The starting design is a nanobody against the Vibrio phosphorelay protein LuxU, and it sits on a largely helical face of the target.

Target sequence: MAESYLELTKLEQLKVQVGEAMFPTLLGLFKQELNEYREQLVGGDAEQIGRICHAIKGSAPSFGAKPLTQLATEMDLLFKSGRKEELQQQVPQLLEMLSNTEQGVNKLL

Starting nanobody: EVQLVESGGGLVQAGESLRLSCAASGSISDAMLLGWYRQPPGKQREGVAAIFLRRMLWYAESVKGRFAISKANAKNTVYLQMNSLRPEDTAVYYCKVGIDGGPYWGQGTQVTVSS

The predicted pose of the binder on its target:
């Protein structure tokens, strides 16, 4: 089993649907989103962190970003449960996951 | 199978606007790609604008700020608003839908921009 931040089977399905010519463009847009999330998390309060986790839950599954999706889902639950201190304590792990997922995208470009 | 019919093309003067429509015979709400492409005279077909994953917008550099892609899921229709048209925008414009069982292409609509 590959140590992957991106599920390649899911990405291949996506490539078939959008077409080979446009697939690198789509990956570039995802990479830009990942970078924007990292920037927005720096110095963000619990409301900002919660919004970003919700956005990641909506966007990352389509790209097969399973570890990122799982972490964002767990953090979204912390936010919705009012566990704001625990949520903020997870931000370093989320930043690392975003970076690792972006590096995975770079290998495909 | 989804059939696509483009409309709204025609002859216009440089600087004018056109709105293209692409009516689909089935639902486009689950499409991973809704796109507009064009084929200028004597050239290869090129991407113009796209909606990826129901939300991510993309535009070719030559049309950014002038063209806008949109959709109406309830009408199964994709639109391309083309403002500030230039003679270089002259082409046959095609709609493409990337969805399960596809991709699907329209027949094309001619846009001619005179100087």
């Amino acid at each position: 089993m590959a140590e992957s931040y991106l599920e390649l089977t899911k990405l291949e399905q996506l490539k078939v649907q959008v077409g080979e010519a446009m697939f690198p463009t789509l990956l570039g847009l995802f990479k830009q989103e990942l970078n924007e999330y990292r920037e927005q998390l720096v110095g963000g309060d619990a409301e900002q962190i919660g919004r970003i986790c919700h956005a990641i839950k909506g966007s990352a599954p389509s790209f097969g970003a399973k570890p990122l999706t799982q972490l964002a889902t767990e953090m979204d639950l912390l936010f919705k449960s009012g566990r704001k201190e625990e949520l903020q304590q997870q931000v370093p792990q989320l930043l690392e996951m975003l970076s690792n997922t972006e590096q995975g995208v770079n290998k495909l470009l | 199978e989804v059939q696509l019919v483009e409309s709204g093309g025609g002859l216009v003067q440089a600087g004018e606007s056109l709105r293209l429509s692409c009516a689909a015979s089935g639902s486009i709400s689950d499409a991973m790609l809704l796109g507009w492409y064009r084929q200028p005279p004597g050239k290869q077909r090129e991407g113009v604008a796209a909606i990826f994953l129901r939300r991510m917008l993309w535009y070719a550099e030559s049309v950014k700020g002038r063209f806008a892609i949109s959709k109406a899921n309830a009408k199964n229709t994709v639109y391309l608003q083309m403002n500030s048209l230039r003679p270089e925008d002259t082409a046959v414009y095609y709609c493409k839908v990337g969805i399960d069982g596809g991709p699907y292409w329209g027949q094309g609509t001619q846009v001619t921009v005179s100087s």

All structures and outcomes here are computed, and no experiment backs any statement about binding. Residues are numbered sequentially along each chain, not by an antibody scheme.

The binder's CDR2 supplies most of the contact. Its F52, L53, M56 and W58 cover a mostly nonpolar patch that includes target V18, M22, T25, L26, L29 and F63, while its R55 forms a salt bridge with target E33. In CDR1, M32 rests against target L14 and Q17, and L33 against target V18. Each variant mutates the binder and is compared with the baseline, the best design so far.

## Variant 1

Q: Binder L57 in CDR2 grazes target L29, and G98 in CDR3 grazes target Q17. What is the call on L57→A + G98→V: keep, cut or indifferent?

A: Cut; predicted binding worsens greatly, and the binder cannot be placed reliably. Valine may crowd a spot that suits glycine, or L57 may support its loop, but the pair does not separate these possibilities.

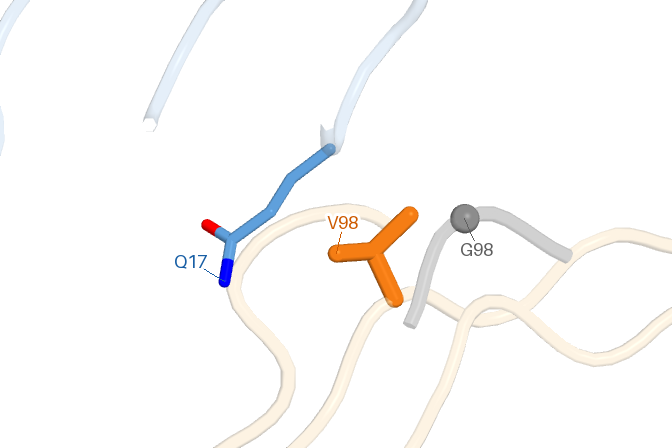
G98→V is shown near target Q17, with the old side chain gray, the new one orange and target residues blue. Here and below, any dashes link polar atoms that lie close in one sampled model; a bond that most other predictions lack is treated as absent in the text.

## Variant 2

Q: Binder G102 in CDR3 makes no lasting contact with the target. Is G102→R predicted to outperform the baseline?

A: Yes, it outperforms, and the mutation is carried forward. The arginine only brushes target Q17, and binder M56 loses target L26. However, binder K96 gains a hydrogen bond to the backbone of target V18, and the backbone of binder G101 gains one to target Q17. The benefit is probably indirect, with CDR3 settling into a better shape.

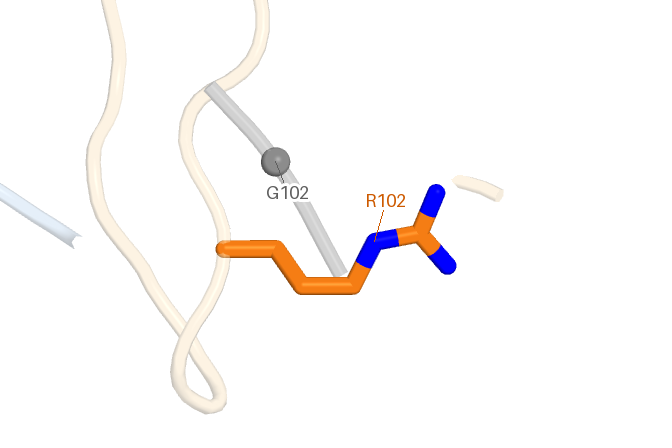
G102→R is shown, with no target residue close enough to be drawn.

## Variant 3

Q: Binder P103 in CDR3 lightly touches target V16 and Q17. Does P103→T reduce the predicted hold on the target?

A: Yes, the hold is reduced, so proline stays. Threonine presses against target Q17, but binder K96 loses its bond to target V18, and binder M32 leaves target L14. Proline restricts the backbone, which may keep neighboring residues in position.

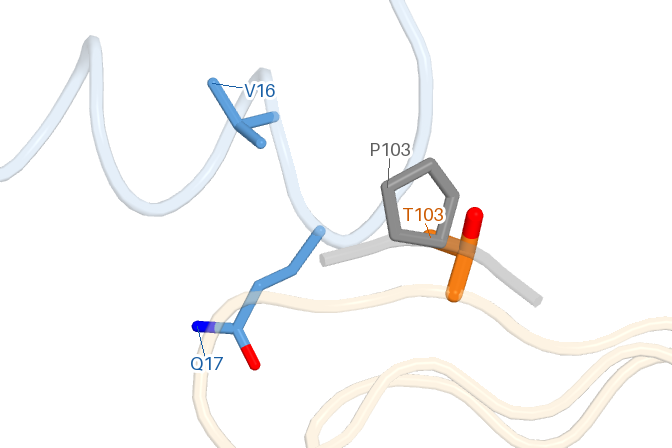
P103→T is shown with target V16 and Q17.

## Variant 4

Q: Binder M56 lies against target L29, E33 and F63. What is the predicted binding consequence of M56→K?

A: Decline. The drop is large, and the mutation is discarded. Lysine forms a salt bridge with target E33 but gives up L29 and F63. Binder R54 gains a hydrogen bond to the backbone of target G58, while binder L53 loses target S62. The new charge pair apparently cannot repay the loss of nonpolar contact.

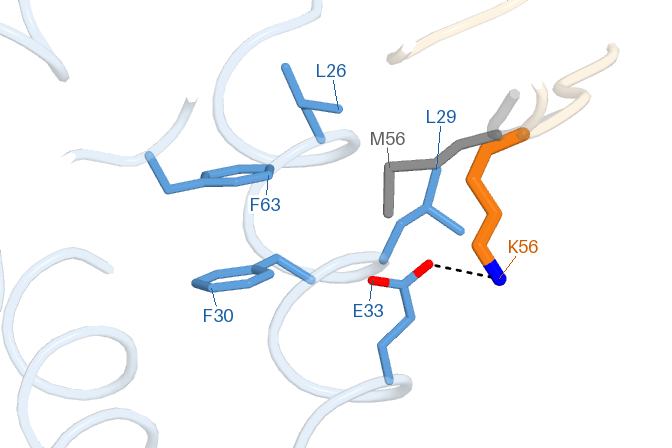
M56→K is shown with target L26, L29, F30, E33 and F63.

## Variant 5

Q: Binder L33 contacts target V18, while binder R55 forms a salt bridge with target E33 and leans on S59. Keep, cut or indifferent on L33→M + R55→H?

A: Keep; predicted binding improves, and both mutations join the baseline. Methionine retains target V18. Histidine hydrogen-bonds to target E33 and no longer leans on S59. The salt bridge is thus dispensable in this combination, though the contacts do not reveal which mutation brings the gain.

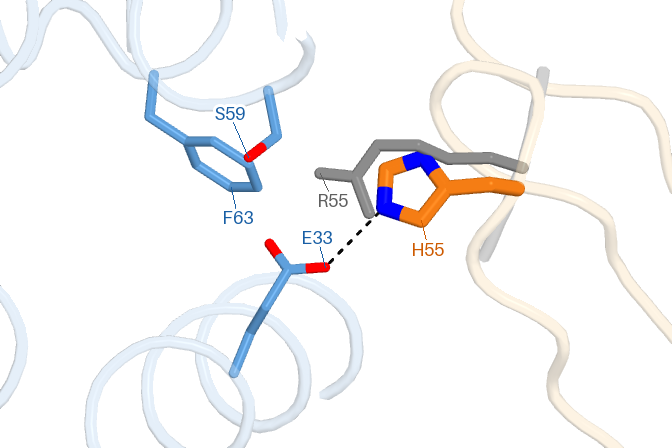
R55→H is shown with target E33, S59 and F63.

## Variant 6

Q: In this baseline, binder P103 rests against target V16. Does P103→L outperform it in predicted binding?

A: No, it underperforms badly and is dropped. Leucine contacts target Q17 and V18 instead. Binder M32 loses target L14, and the backbone of binder I99 loses a hydrogen bond to target Q17. As with threonine, replacing proline seems to disturb the surrounding contacts, even though this side chain is nonpolar.

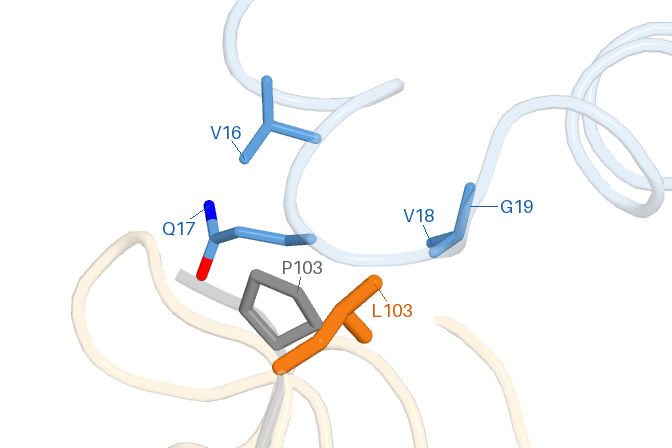
P103→L is shown with target V16, Q17, V18 and G19.

## Variant 7

Q: The backbone of binder G101 hydrogen-bonds to target Q17, and binder P103 touches target V16. Is G101→R + P103→N expected to loosen the binder's hold?

A: Yes, the expected hold is looser, and neither is kept. R101 preserves the backbone bond, and N103 bonds to the backbone of target V16. A backbone bond to target Q17 appears at binder R102 and disappears at D100, while binder M32 and Y37 lose target L14 and M22, respectively. Losing proline could account for this, but the arginine may contribute.

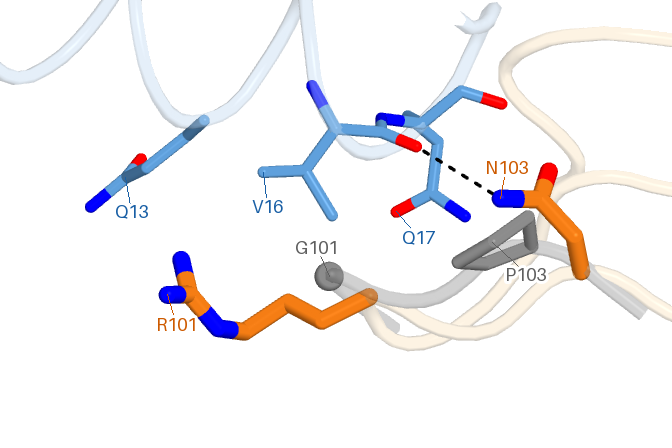
G101→R + P103→N is shown with target Q13, V16 and Q17.

## Variant 8

Q: Binder F52 nestles among target V18, M22, L26 and L29, and binder P103 meets target V16. What verdict describes the modelled effect of F52→W + P103→I on binding?

A: Decline. It is severe, with no dependable binding arrangement, and the baseline stands. Tryptophan may be too bulky for this site, but replacing P103 is costly by itself, so the blame cannot be assigned.

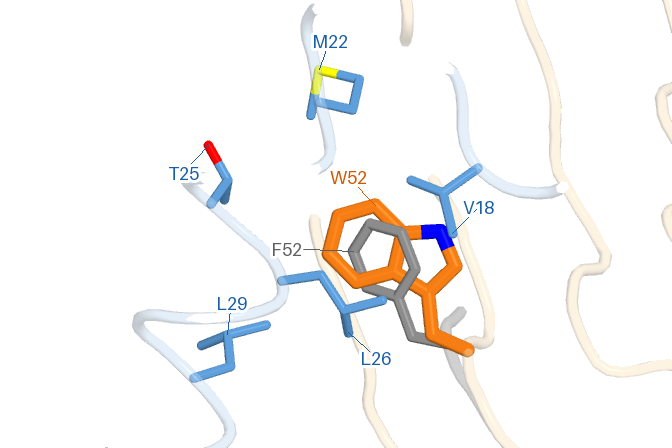
F52→W is shown with target V18, M22, T25, L26 and L29.

## Variant 9

Q: Binder G98 skims target Q17, and the backbone of binder D100 hydrogen-bonds to the same residue. What is the call on G98→M + D100→E?

A: Cut; predicted binding is far worse, and no trustworthy placement emerges. Both mutations add bulk to a stretch of CDR3 that runs close to the target. Crowding is plausible, although neither mutation is tested alone.

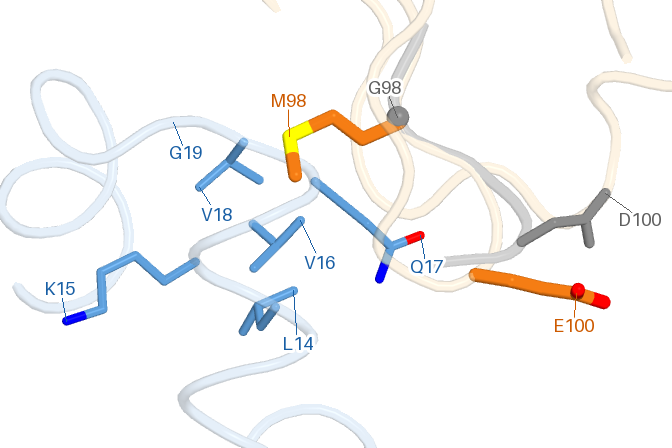
G98→M + D100→E is laid onto the earlier design's pose, with target residues L14 through G19.

## Variant 10

Q: Binder R54 in CDR2 hydrogen-bonds to the backbone of target G58. Is R54→G predicted to outperform the baseline?

A: Yes, it outperforms and becomes the new baseline. Glycine makes no persistent target contact, so the contacts do not explain the gain. Its backbone freedom may let CDR2 turn more comfortably.

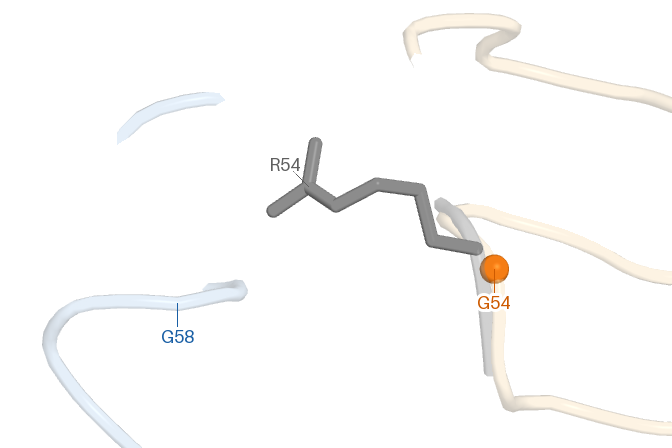
R54→G is shown with target G58.

## Variant 11

Q: Binder F52 sits among target V18, M22, L26 and L29, and the backbone of binder G101 bonds to target Q17. Does F52→D + G101→D weaken the predicted hold?

A: Yes, drastically; the binder's position becomes uncertain, and the pair is rejected. Burying aspartate among nonpolar side chains is usually costly, which makes F52→D the likelier cause, though G101→D may add to it.

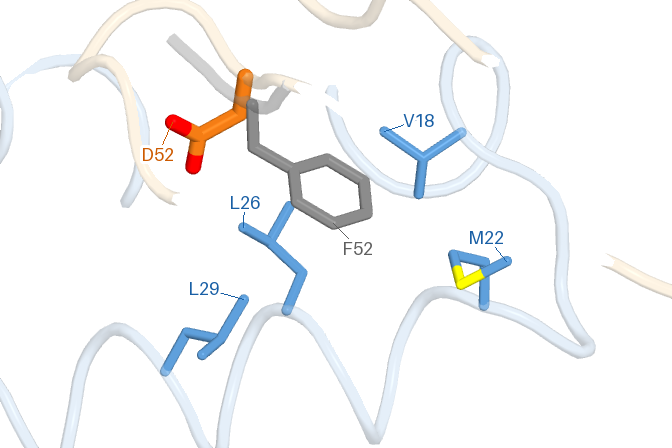
F52→D is shown with target V18, M22, L26 and L29, with the variant laid onto the earlier design's pose.

## Variant 12

Q: Binder M33 now reaches target V18 and M22. What does M33→A do to computed binding?

A: Decline. Methionine therefore stays. Alanine still touches target V18 but no longer reaches M22, suggesting that a longer side chain helps cover this part of the nonpolar patch.

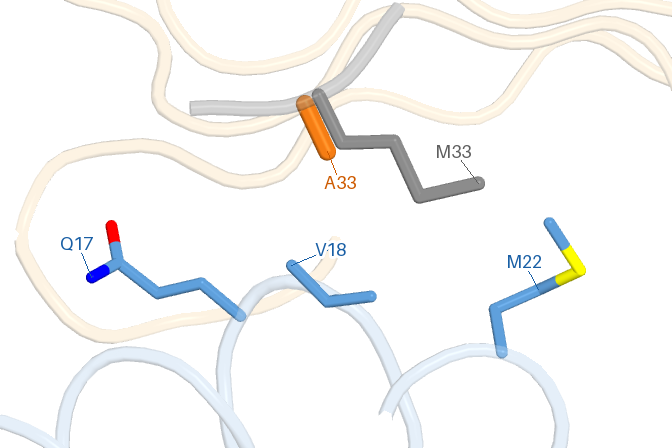
M33→A is shown with target Q17, V18 and M22.

## Variant 13

Q: Binder W58 lies against target M22 and T25. Keep, cut or indifferent on W58→Y?

A: Indifferent; predicted binding is about flat, so the baseline retains tryptophan. Tyrosine touches the same target residues. Either aromatic side chain seems able to cover this surface.

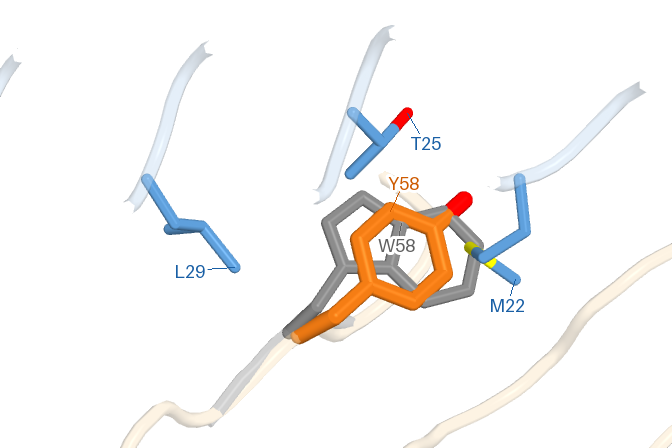
W58→Y is shown with target M22, T25 and L29.

## Variant 14

Q: Binder K96 hydrogen-bonds to the backbone of target V18, and the backbone of binder G101 bonds to target Q17. Does K96→L + G101→F beat the baseline in predicted binding?

A: No, it falls far short and is set aside. Leucine cannot make lysine's hydrogen bond and only grazes target Q17. Phenylalanine keeps the backbone bond and adds contact with target Q13, but binder I99 loses its bond to Q17. The lost polar contacts probably outweigh the addition, though the mutations' separate effects are unknown.

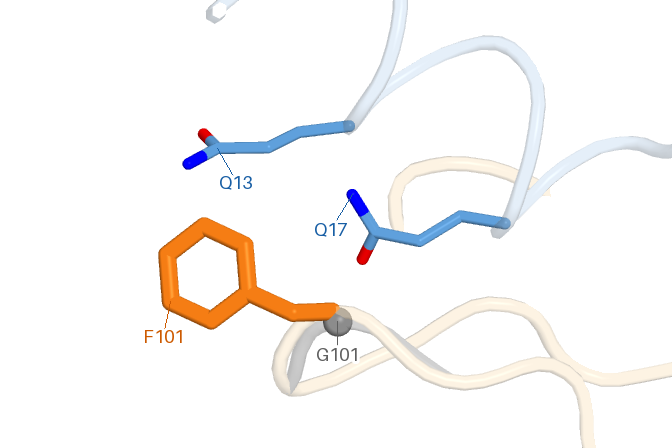
G101→F is shown with target Q13 and Q17.

## Variant 15

Q: Binder M33 contacts target V18 and M22, and binder P103 contacts target V16. Does M33→A + P103→G reduce the expected hold?

A: Yes, the expected hold is reduced, and the baseline is unchanged. Alanine again loses target M22. Glycine only brushes target V16 and Q17, and binder I99 loses its backbone bond to Q17. Because M33→A is harmful alone, glycine's share is unclear.

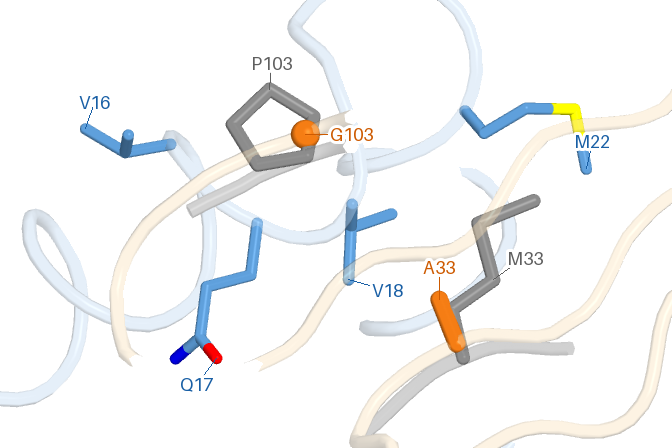
M33→A + P103→G is shown with target V16, Q17, V18 and M22.

## Variant 16

Q: Binder F52 touches target V18, M22, L26 and L29. What verdict sums up the predicted binding consequence of F52→A?

A: Decline. The fall is steep and leaves no convincing bound arrangement, so phenylalanine stays. This mutation isolates position 52, and it suggests that the ring anchors the interface by filling space that alanine leaves empty.

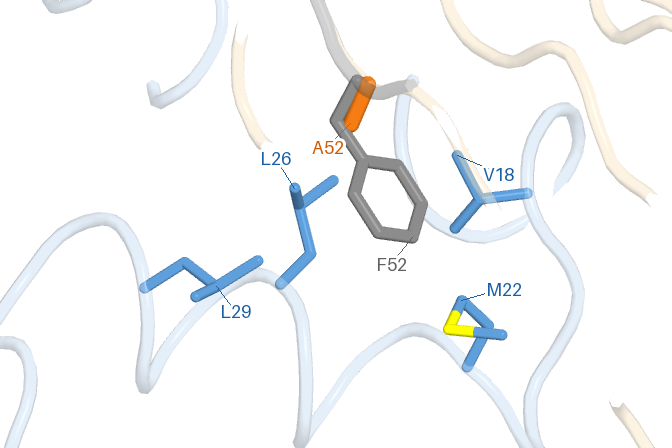
F52→A is shown with target V18, M22, L26 and L29.

## Variant 17

Q: Binder G98 makes only glancing contact with target Q17. What is the call on G98→S?

A: Cut; predicted binding worsens. Serine presses against target Q17 and hydrogen-bonds to its backbone, but binder I99 loses its own bond to Q17, and binder P103 leaves target V16. Even a small side chain seems to displace the loop, consistent with the paired variants carrying valine or methionine here.

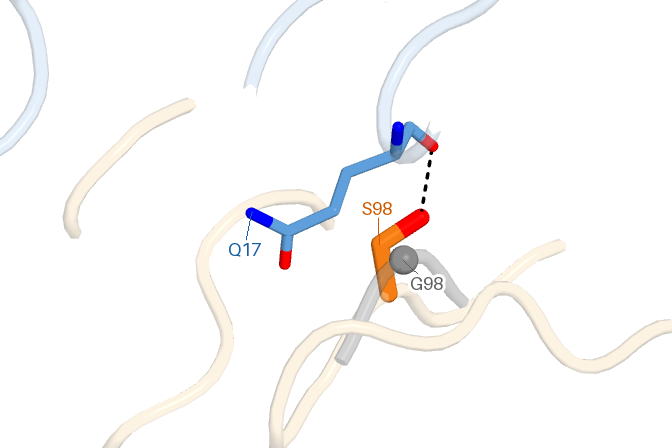
G98→S is shown with target Q17.

## Variant 18

Q: Binder L53 rests against target S62 and F63, and binder W58 against target M22 and T25. Is L53→S + W58→L predicted to outperform the baseline?

A: No, it underperforms by a wide margin and is not kept. The binder shifts, leaving S53 just touching target S59 and L58 against target T25, L26 and L29. Binder Y37 and K96 gain bonds to the backbone of target Q17, and binder F52 gains target L14. Binder M32, however, loses target L14 and Q17, and binder M33 loses target M22. Shrinking both side chains probably unseats CDR2, though neither can be singled out.

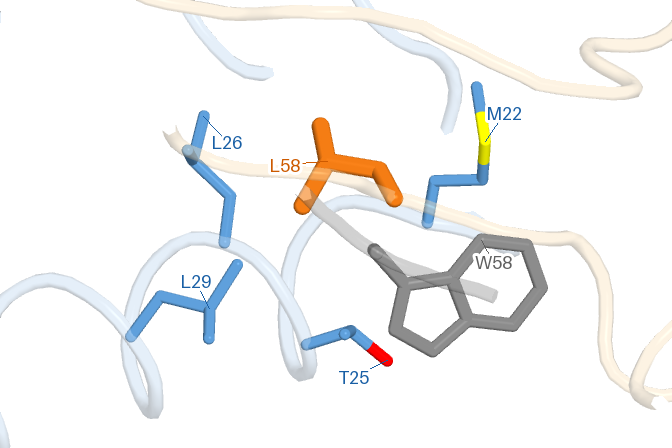
W58→L is shown with target M22, T25, L26 and L29.

## The best design

The best design is variant 10, which carries L33→M + R54→G + R55→H + G102→R. It is predicted to bind far better than the starting nanobody, and its interface is modelled with confidence.

Final nanobody: EVQLVESGGGLVQAGESLRLSCAASGSISDAMMLGWYRQPPGKQREGVAAIFLGHMLWYAESVKGRFAISKANAKNTVYLQMNSLRPEDTAVYYCKVGIDGRPYWGQGTQVTVSS

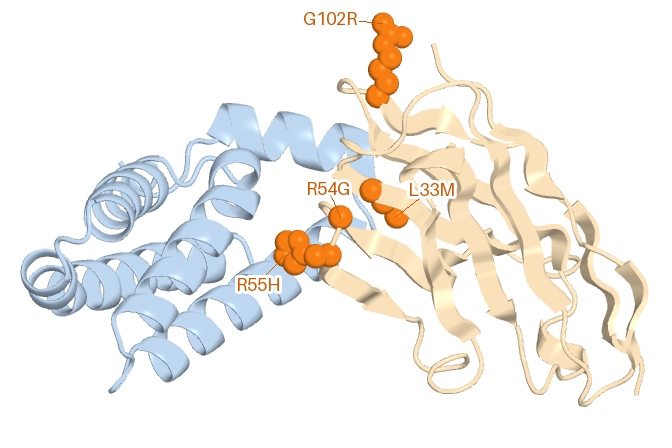
The whole final complex is shown with the target pale blue, the binder pale orange and side chains that differ from the start as orange spheres.

## What this target wants from a binder

The predictions favor broad nonpolar coverage of the target's helices. Binder F52 appears central, filling the space among target V18, M22, L26 and L29. Binder M56 covers target L29, F30 and F63, and L53 meets target S62 and F63. In CDR1, M32 contacts target L14 and Q17, and position 33 does better with methionine's reach than with alanine. Position 58 accepts tryptophan or tyrosine against target M22 and T25.

The favored polar contacts are hydrogen bonds: binder H55 to target E33, K96 to the backbone of target V18, and the backbones of I99 and G101 to target Q17. Binder G54, G98, R102 and P103 are also preferred, probably for the loop shapes they support.

The predictions argue against shrinking F52, putting charge into the nonpolar patch, adding a side chain at binder position 98 or replacing P103. A new salt bridge or hydrogen bond is unlikely to help if it costs the contacts around it.